Researcher: The binder covers a largely helical, hydrophobic surface of SKP1-like protein 1A from Pentapetalae, edged with charged residues and loops.

The target sequence is: MSSAKKIVLLSSDGEKFEVDEAVARQAQVLKNMIEDGCADDVIPLPVAKAKTLALVFQYCKKHVEDKDAKEELDSFDAEFMKIDTTTLYHLITTANYLEVKGLMELCCQTVANSIKGKSVEAMREMFHIRNSDFTPEEEEEIRNTNPWAFD

The starting design, a 93-residue minibinder, is: MSERERERRRRREKGRGLSPEFAKIFVSVYKILYKDAMKEIEEAKKSGDDEKAKSKKEEFKKLVKKLFEVFYDVPDFEELINLLSKFKPDFLQ

Co-folded model of the target and the binder:
């Protein structure tokens, strides 16, 4: 009754990670597994290292426990996003994989704010975008078929 | 020479329609920027400040151009463009 069921996760770097079921259910992928009866054993999550998973579920736990405390959640989210760009990238990819909607929205808002203040080169570095493998002809075709994006 | 060309073609085919990570991020970021811009433009129009409305339209055009310059050469860029076209404002004709 009062005892919360624990969901056991295995990170990409081999660490086991326990989360309360209520917290795990904030990730739609894990919620589906729980409801399908597929969460009684360790769930491997090759998408993320233990450090990244800890951050994801720290977010989820706060938003479950304080769901009606808007000011406290706003303050938590602002402080939570004081992270370097590498960590933000790993959070985005992990939140996308686990389908943690609120965290994905928070990360995307942070990226949107960054775009307003960063150069193209800085943004490409943030997303780890390498040089194009398109030919100049392929780039011109993209421009010509999508003039609204390049005018 | 031929070998590098085949590898380049394979990368494009492998990435086509299979880069949901970038698509979700890009679309989500664009929607945020679009929503904020439309709100600011509408507020400026309602206050009768035509100079401010024009300035906000130019700011959004610059942000859209920056977004495409950041992502124009990633796998599935054409798919991203198609997804974004659903939120194209009239003044970007």

How do they fit together?

Modeller: The binder's helix 2 lies along target I92, C108 and A112, and helix 3 covers target I115, V120 and M123. Helix 4 reaches target I142 and W148, while helix 1 meets an acidic edge. No binder here has been made or tested; structures and binding effects alike are predictions.

Researcher: If K65R and E69L go into the binder, is the complex more or less stable?

Modeller: More stable, by prediction. On helix 3, K65 only grazes target A149, whereas R65 rests against target W148. L69 keeps the glutamate's contact with target V120, adds N146 and W148, and hydrogen-bonds to R124 through its backbone. Leucine plausibly suits this greasy patch better than an acid, though the mutations share the credit. This mutant becomes the current lead.

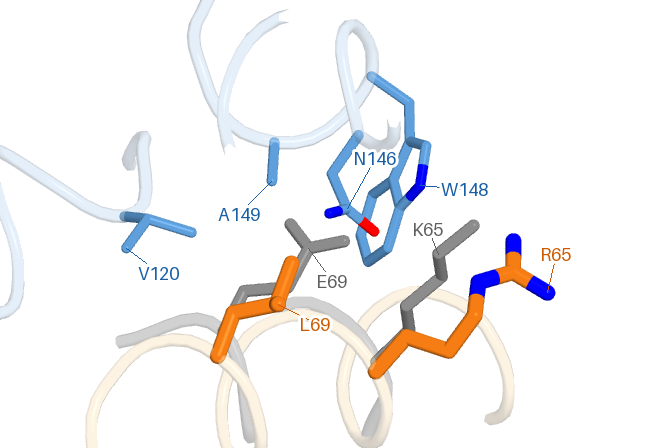
E69L and K65R near target V120, N146, W148 and A149, with old side chains gray, new ones orange and target residues blue. In every panel, a dashed line is a polar contact in that particular model; a bond that most other predictions lack is treated as absent in the text.

Researcher: Is a mutant with K62D, R65H, L69A and Y72S a poorer binder than the current lead?

Modeller: Yes, it is predicted to be poorer. D62, H65 and A69 all lose touch with target W148, although H65 hydrogen-bonds to the target's F150 backbone. In the following loop, S72 trades target F134 and I142 for F150. The smaller side chains probably cover too little hydrophobic surface.

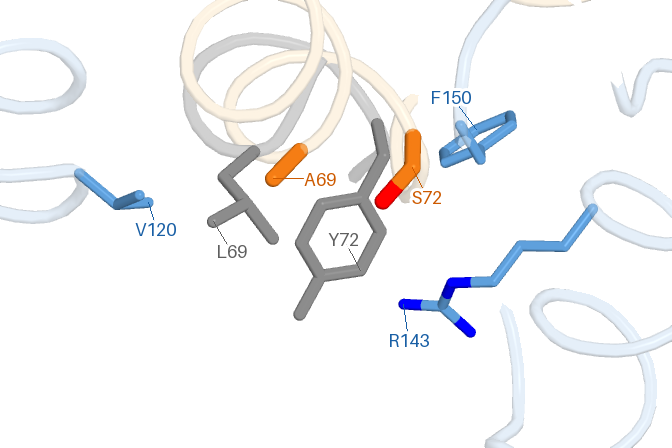
L69A and Y72S with target V120, R143 and F150.

Researcher: Up, down or flat: how do R4E, F22L, D36E and E78D affect binding?

Modeller: Flat, in the prediction, with a shifted pose. E4 loses the salt bridge to target E141, and L22 keeps target F127 but leaves Y89. The longer E36 bonds to target Q109 and K116, while position 78 stays out of contact. Gains and losses may cancel, and the current lead stands.

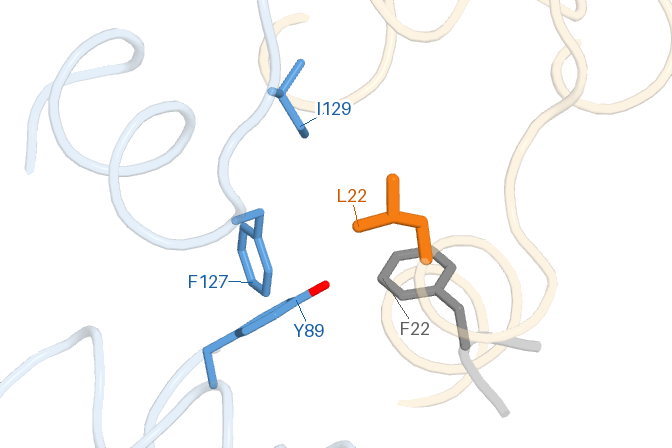
F22L beside target Y89, F127 and I129.

Researcher: Which way does binding move with R11E, I32D, V70E and Y72S?

Modeller: Steeply downward, as modelled, and no reliable pose emerges. In the current lead, I32 sits against target C108, Q109 and A112, and V70 against target V120, M123 and R124. Burying acids there is probably costly. The mutant also reverses the charge paired with target E138 and removes the ring at 72, so blame cannot be assigned.

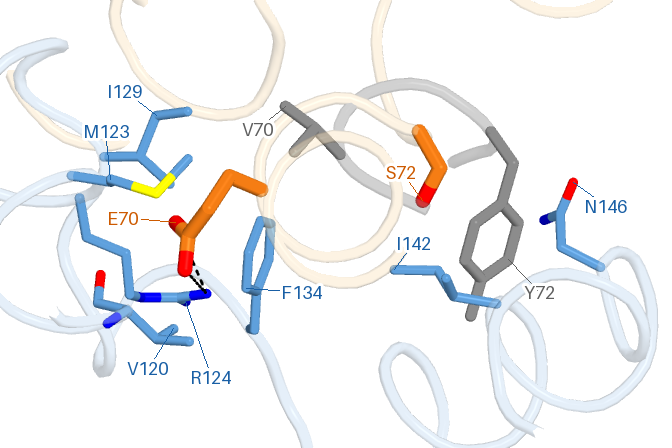
V70E and Y72S with target V120, M123, R124, I129, F134, I142 and N146.

Researcher: Describe how a mutant with E21N and F22H binds compared with the current lead.

Modeller: It is expected to bind about the same, so it is not kept. On helix 2, E21 only brushes target N96, leaving N21 little to lose. H22 exchanges packing against target Y89 and F127 for contact with I129 and a hydrogen bond to the F127 backbone, apparently an even trade.

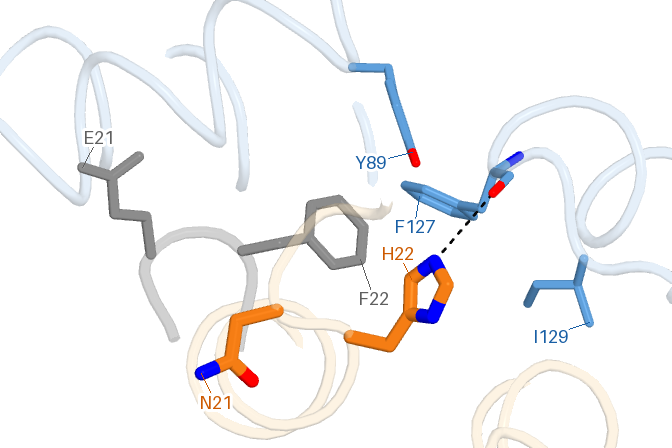
F22H and E21N with target Y89, F127 and I129.

Researcher: Tell me whether R11S and R65Y affect binding.

Modeller: They don't appear to in the prediction, and neither is kept. S11 gives up the arginine's contacts with target D133, F134 and E138, and binder D73 loses its salt bridge to target R124. Y65 stays against target W148 and adds N146. Either the ring compensates or those lost contacts contribute little.

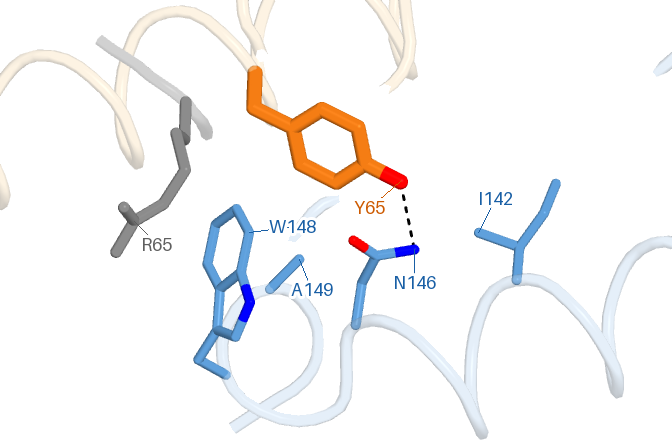
R65Y among target I142, N146, W148 and A149.

Researcher: With L33E and L69N, is the complex more or less stable?

Modeller: It is predicted to be far less stable. L33, on helix 2, nestles against target A112, I115 and K116, which E33 hardly reaches. N69 retains only target V120, and binder R65 leaves target W148. Both mutations put polar groups where leucine covers nonpolar surface, the likely cause.

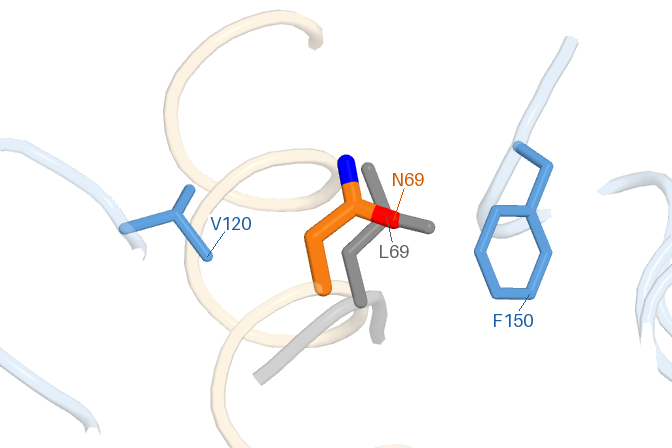
L69N with target V120 and F150.

Researcher: Do R8K, E21R and K66S make a poorer binder?

Modeller: Yes, poorer by prediction. K8 gains a salt bridge to target E141, and position 21 remains marginal. K66, however, hydrogen-bonds to the target's K118 backbone and stretches across V120, M123, W148 and A149, while S66 keeps only M123. Serine seems too short to replace either lysine's tip or its hydrocarbon stem.

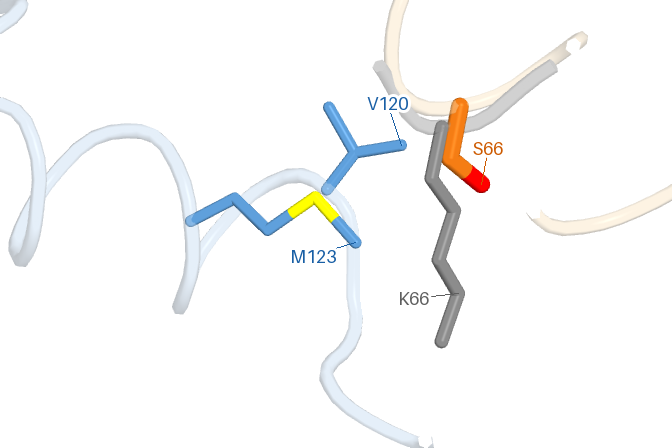
K66S near target V120 and M123.

Researcher: Up, down or flat for R4K, R11D and D73E?

Modeller: Down, as computed. K4 and D11 lose the arginines' salt bridges to target E141 and E138. In the loop after helix 3, E73 keeps target F134 but drops the bridge to R124. Earlier mutants tolerate each of those losses, so their combination may matter, or the new acid at 11 may disagree with this acidic edge.

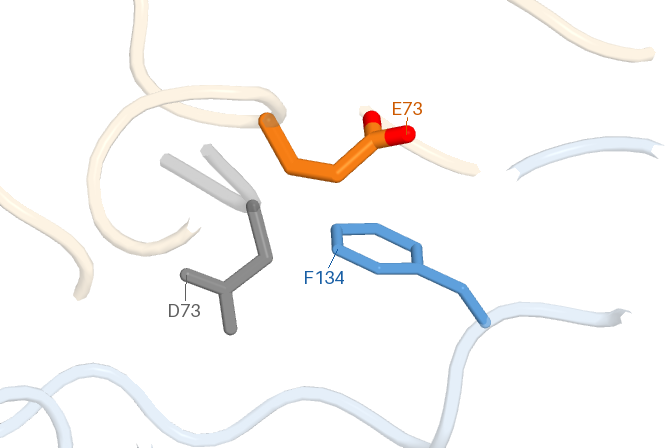
D73E beside target F134.

Researcher: In which direction does binding go with K24L, L63F, L69Q and D73E?

Modeller: Downward, in the prediction, and the pose moves. L24 gains packing against target N96 and M104, and F63 against target I115. But Q69 abandons target N146 and W148 for D133 and F134, and E73 leaves target R124 for N131. The added packing apparently cannot offset the disturbance around the end of helix 3.

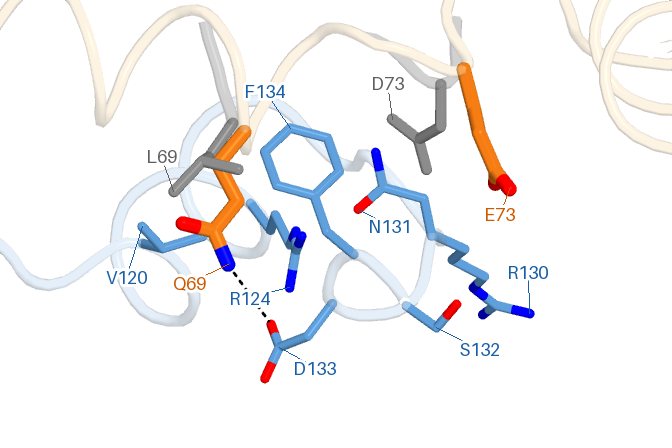
L69Q and D73E with target V120, R124, R130, N131, S132, D133 and F134.

Researcher: How does a mutant with E21S and I32P bind compared with the current lead?

Modeller: Its modelled binding is about equal, so the current lead stays. S21 skims target N96 as the glutamate does. P32 keeps target Q109 but loses C108 and A112, and proline usually strains a helix. A new salt bridge from binder E59 to target K116 may help, but the contacts don't fully explain this tolerance.

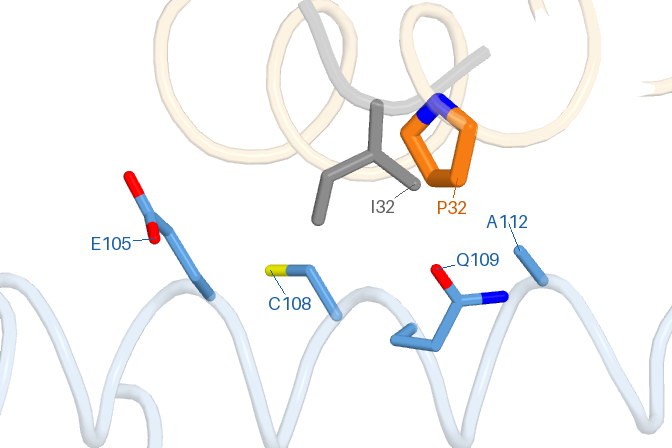
I32P with target E105, C108, Q109 and A112.

Researcher: Do R16Y and R65Y affect binding?

Modeller: Not appreciably, by prediction, so both are left out. Y16, in the first loop, settles against target R130, which the arginine only grazes. The pose shifts, and Y65 leaves target W148 to hydrogen-bond with E139 and lie against R143 and F150. Tyrosine here seems to find alternative partners without a net gain.

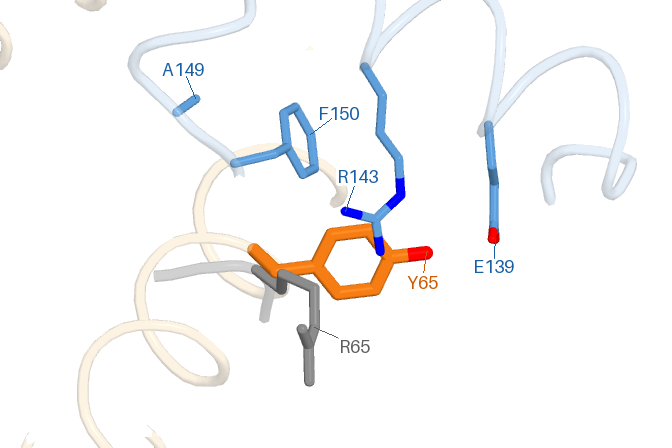
R65Y with target E139, R143, A149 and F150.

Researcher: Would I25V, R65L, K66E and Y72V make the complex more or less stable?

Modeller: Much less stable, as modelled, with an altered pose. V25 loses target M104, V72 loses target I142, and L65 moves from target W148 to E139 and F150. E66 keeps only target V120, and its acid cannot donate lysine's hydrogen bond to the K118 backbone. Binder V70 and D73 also lose their bonds to target R124, suggesting that helix 3 is poorly seated.

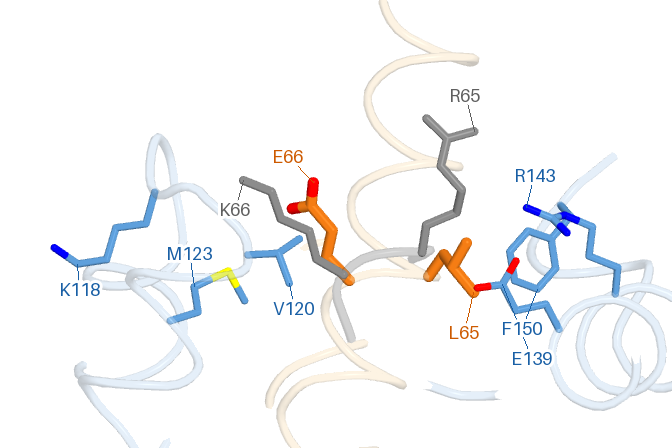
K66E and R65L with target K118, V120, M123, E139, R143 and F150.

Researcher: Is a mutant with E7I, Y72K and S85K a poorer binder?

Modeller: No, it is predicted to be better, and it becomes the current lead. I7 meets target E138, where the glutamate has no lasting contact and might be repelled. K72 keeps target I142 and swaps F134 for F150, presumably using its long stem. K85, on helix 4, lightly touches target N146 and W148, which serine does not. Binder R65 also gains a hydrogen bond to the target's W148 backbone. No single mutation can be credited.

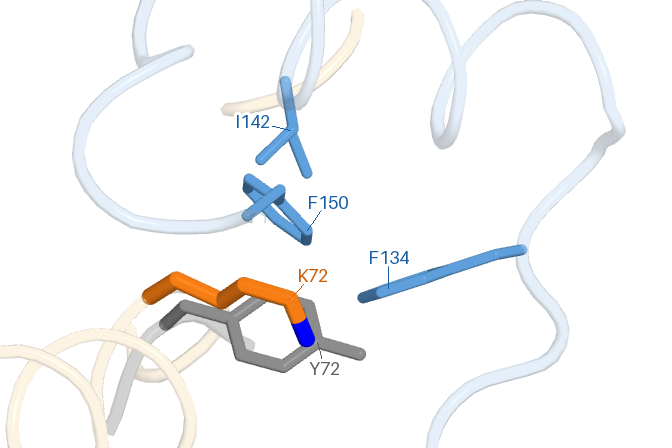
Y72K with target F134, I142 and F150.

Researcher: Up, down or flat with Y30F and F68L?

Modeller: Predicted binding goes down. Neither residue at 30 makes lasting contact with the target here. F68, on helix 3, sits among target I142, N146, W148, A149 and F150, whereas L68 reaches only W148. Leucine probably underfills this aromatic pocket, though the lost hydroxyl at 30 could also matter.

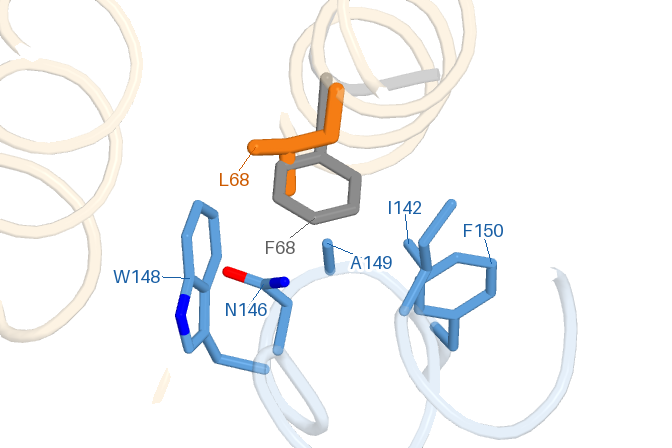
F68L among target I142, N146, W148, A149 and F150.

Researcher: Which way does binding move with R4K, L18S, E21L and F22L?

Modeller: Upward, as computed, so all are kept. K4 preserves the salt bridge to target E141, and S18 releases target I129. In a shifted pose, L22 moves from target Y89 and I92 to F127 and I129. L21 rests firmly against target T93 and N96, which the glutamate only skims. That packing may help, since polar replacements at 21 make little contact, but its effect is not isolated.

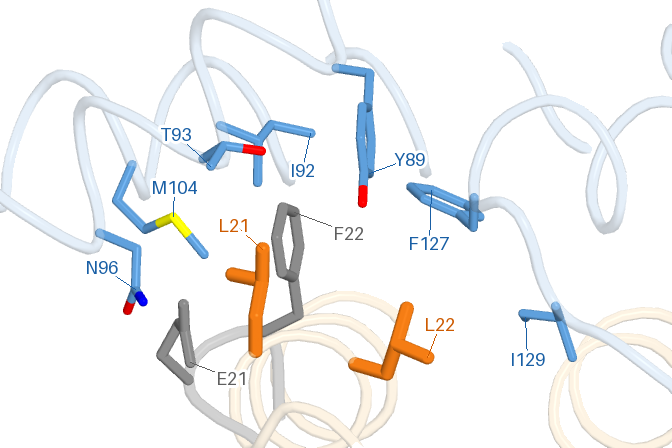
E21L and F22L with target Y89, I92, T93, N96, M104, F127 and I129.

Researcher: Which design is best overall?

Modeller: That last mutant, carrying R4K, E7I, L18S, E21L, F22L, K65R, E69L, Y72K and S85K. It is predicted to bind far better than the start, with a confidently modelled interface.

Its sequence is: MSEKERIRRRRREKGRGSSPLLAKIFVSVYKILYKDAMKEIEEAKKSGDDEKAKSKKEEFKKLVRKLFLVFKDVPDFEELINLLKKFKPDFLQ

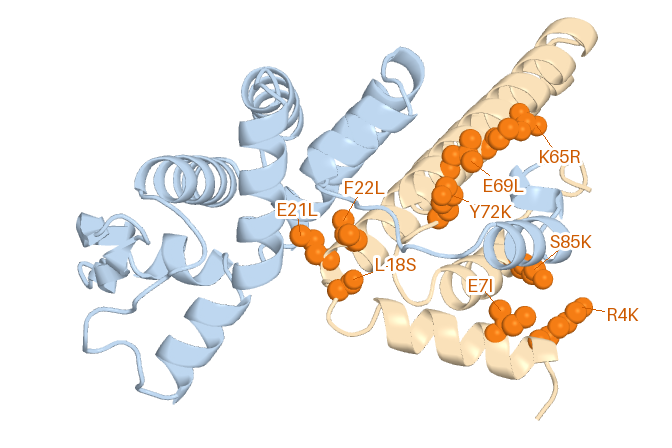
The whole final complex, with the target pale blue, the binder pale orange and side chains that differ from the start as orange spheres.

Researcher: What does this target want from a binder?

Modeller: The predictions favor broad hydrophobic coverage from helices 2 and 3, though mutations made in groups leave individual roles uncertain. On helix 2, that means leucine at 21 against target T93 and N96, and nonpolar residues at 25, 29 and 33 along target I92, C108, A112 and I115. On helix 3, they favor lysine at 66 reaching the target's K118 backbone, phenylalanine at 68 against target W148 and F150, and L69 and V70 over target V120.

Around that core, the favored design has D73 paired with target R124, and basic residues at 4, 10 and 72 facing target E141, E138 and E139. Binder positions 22 and 65 accept varied side chains. The changes to avoid are those seen in mutants predicted to be weaker: acids at 11, 32, 33, 66 or 70, shorter side chains at 66, 68 or 72, small or polar ones at 69, and glutamate at 73.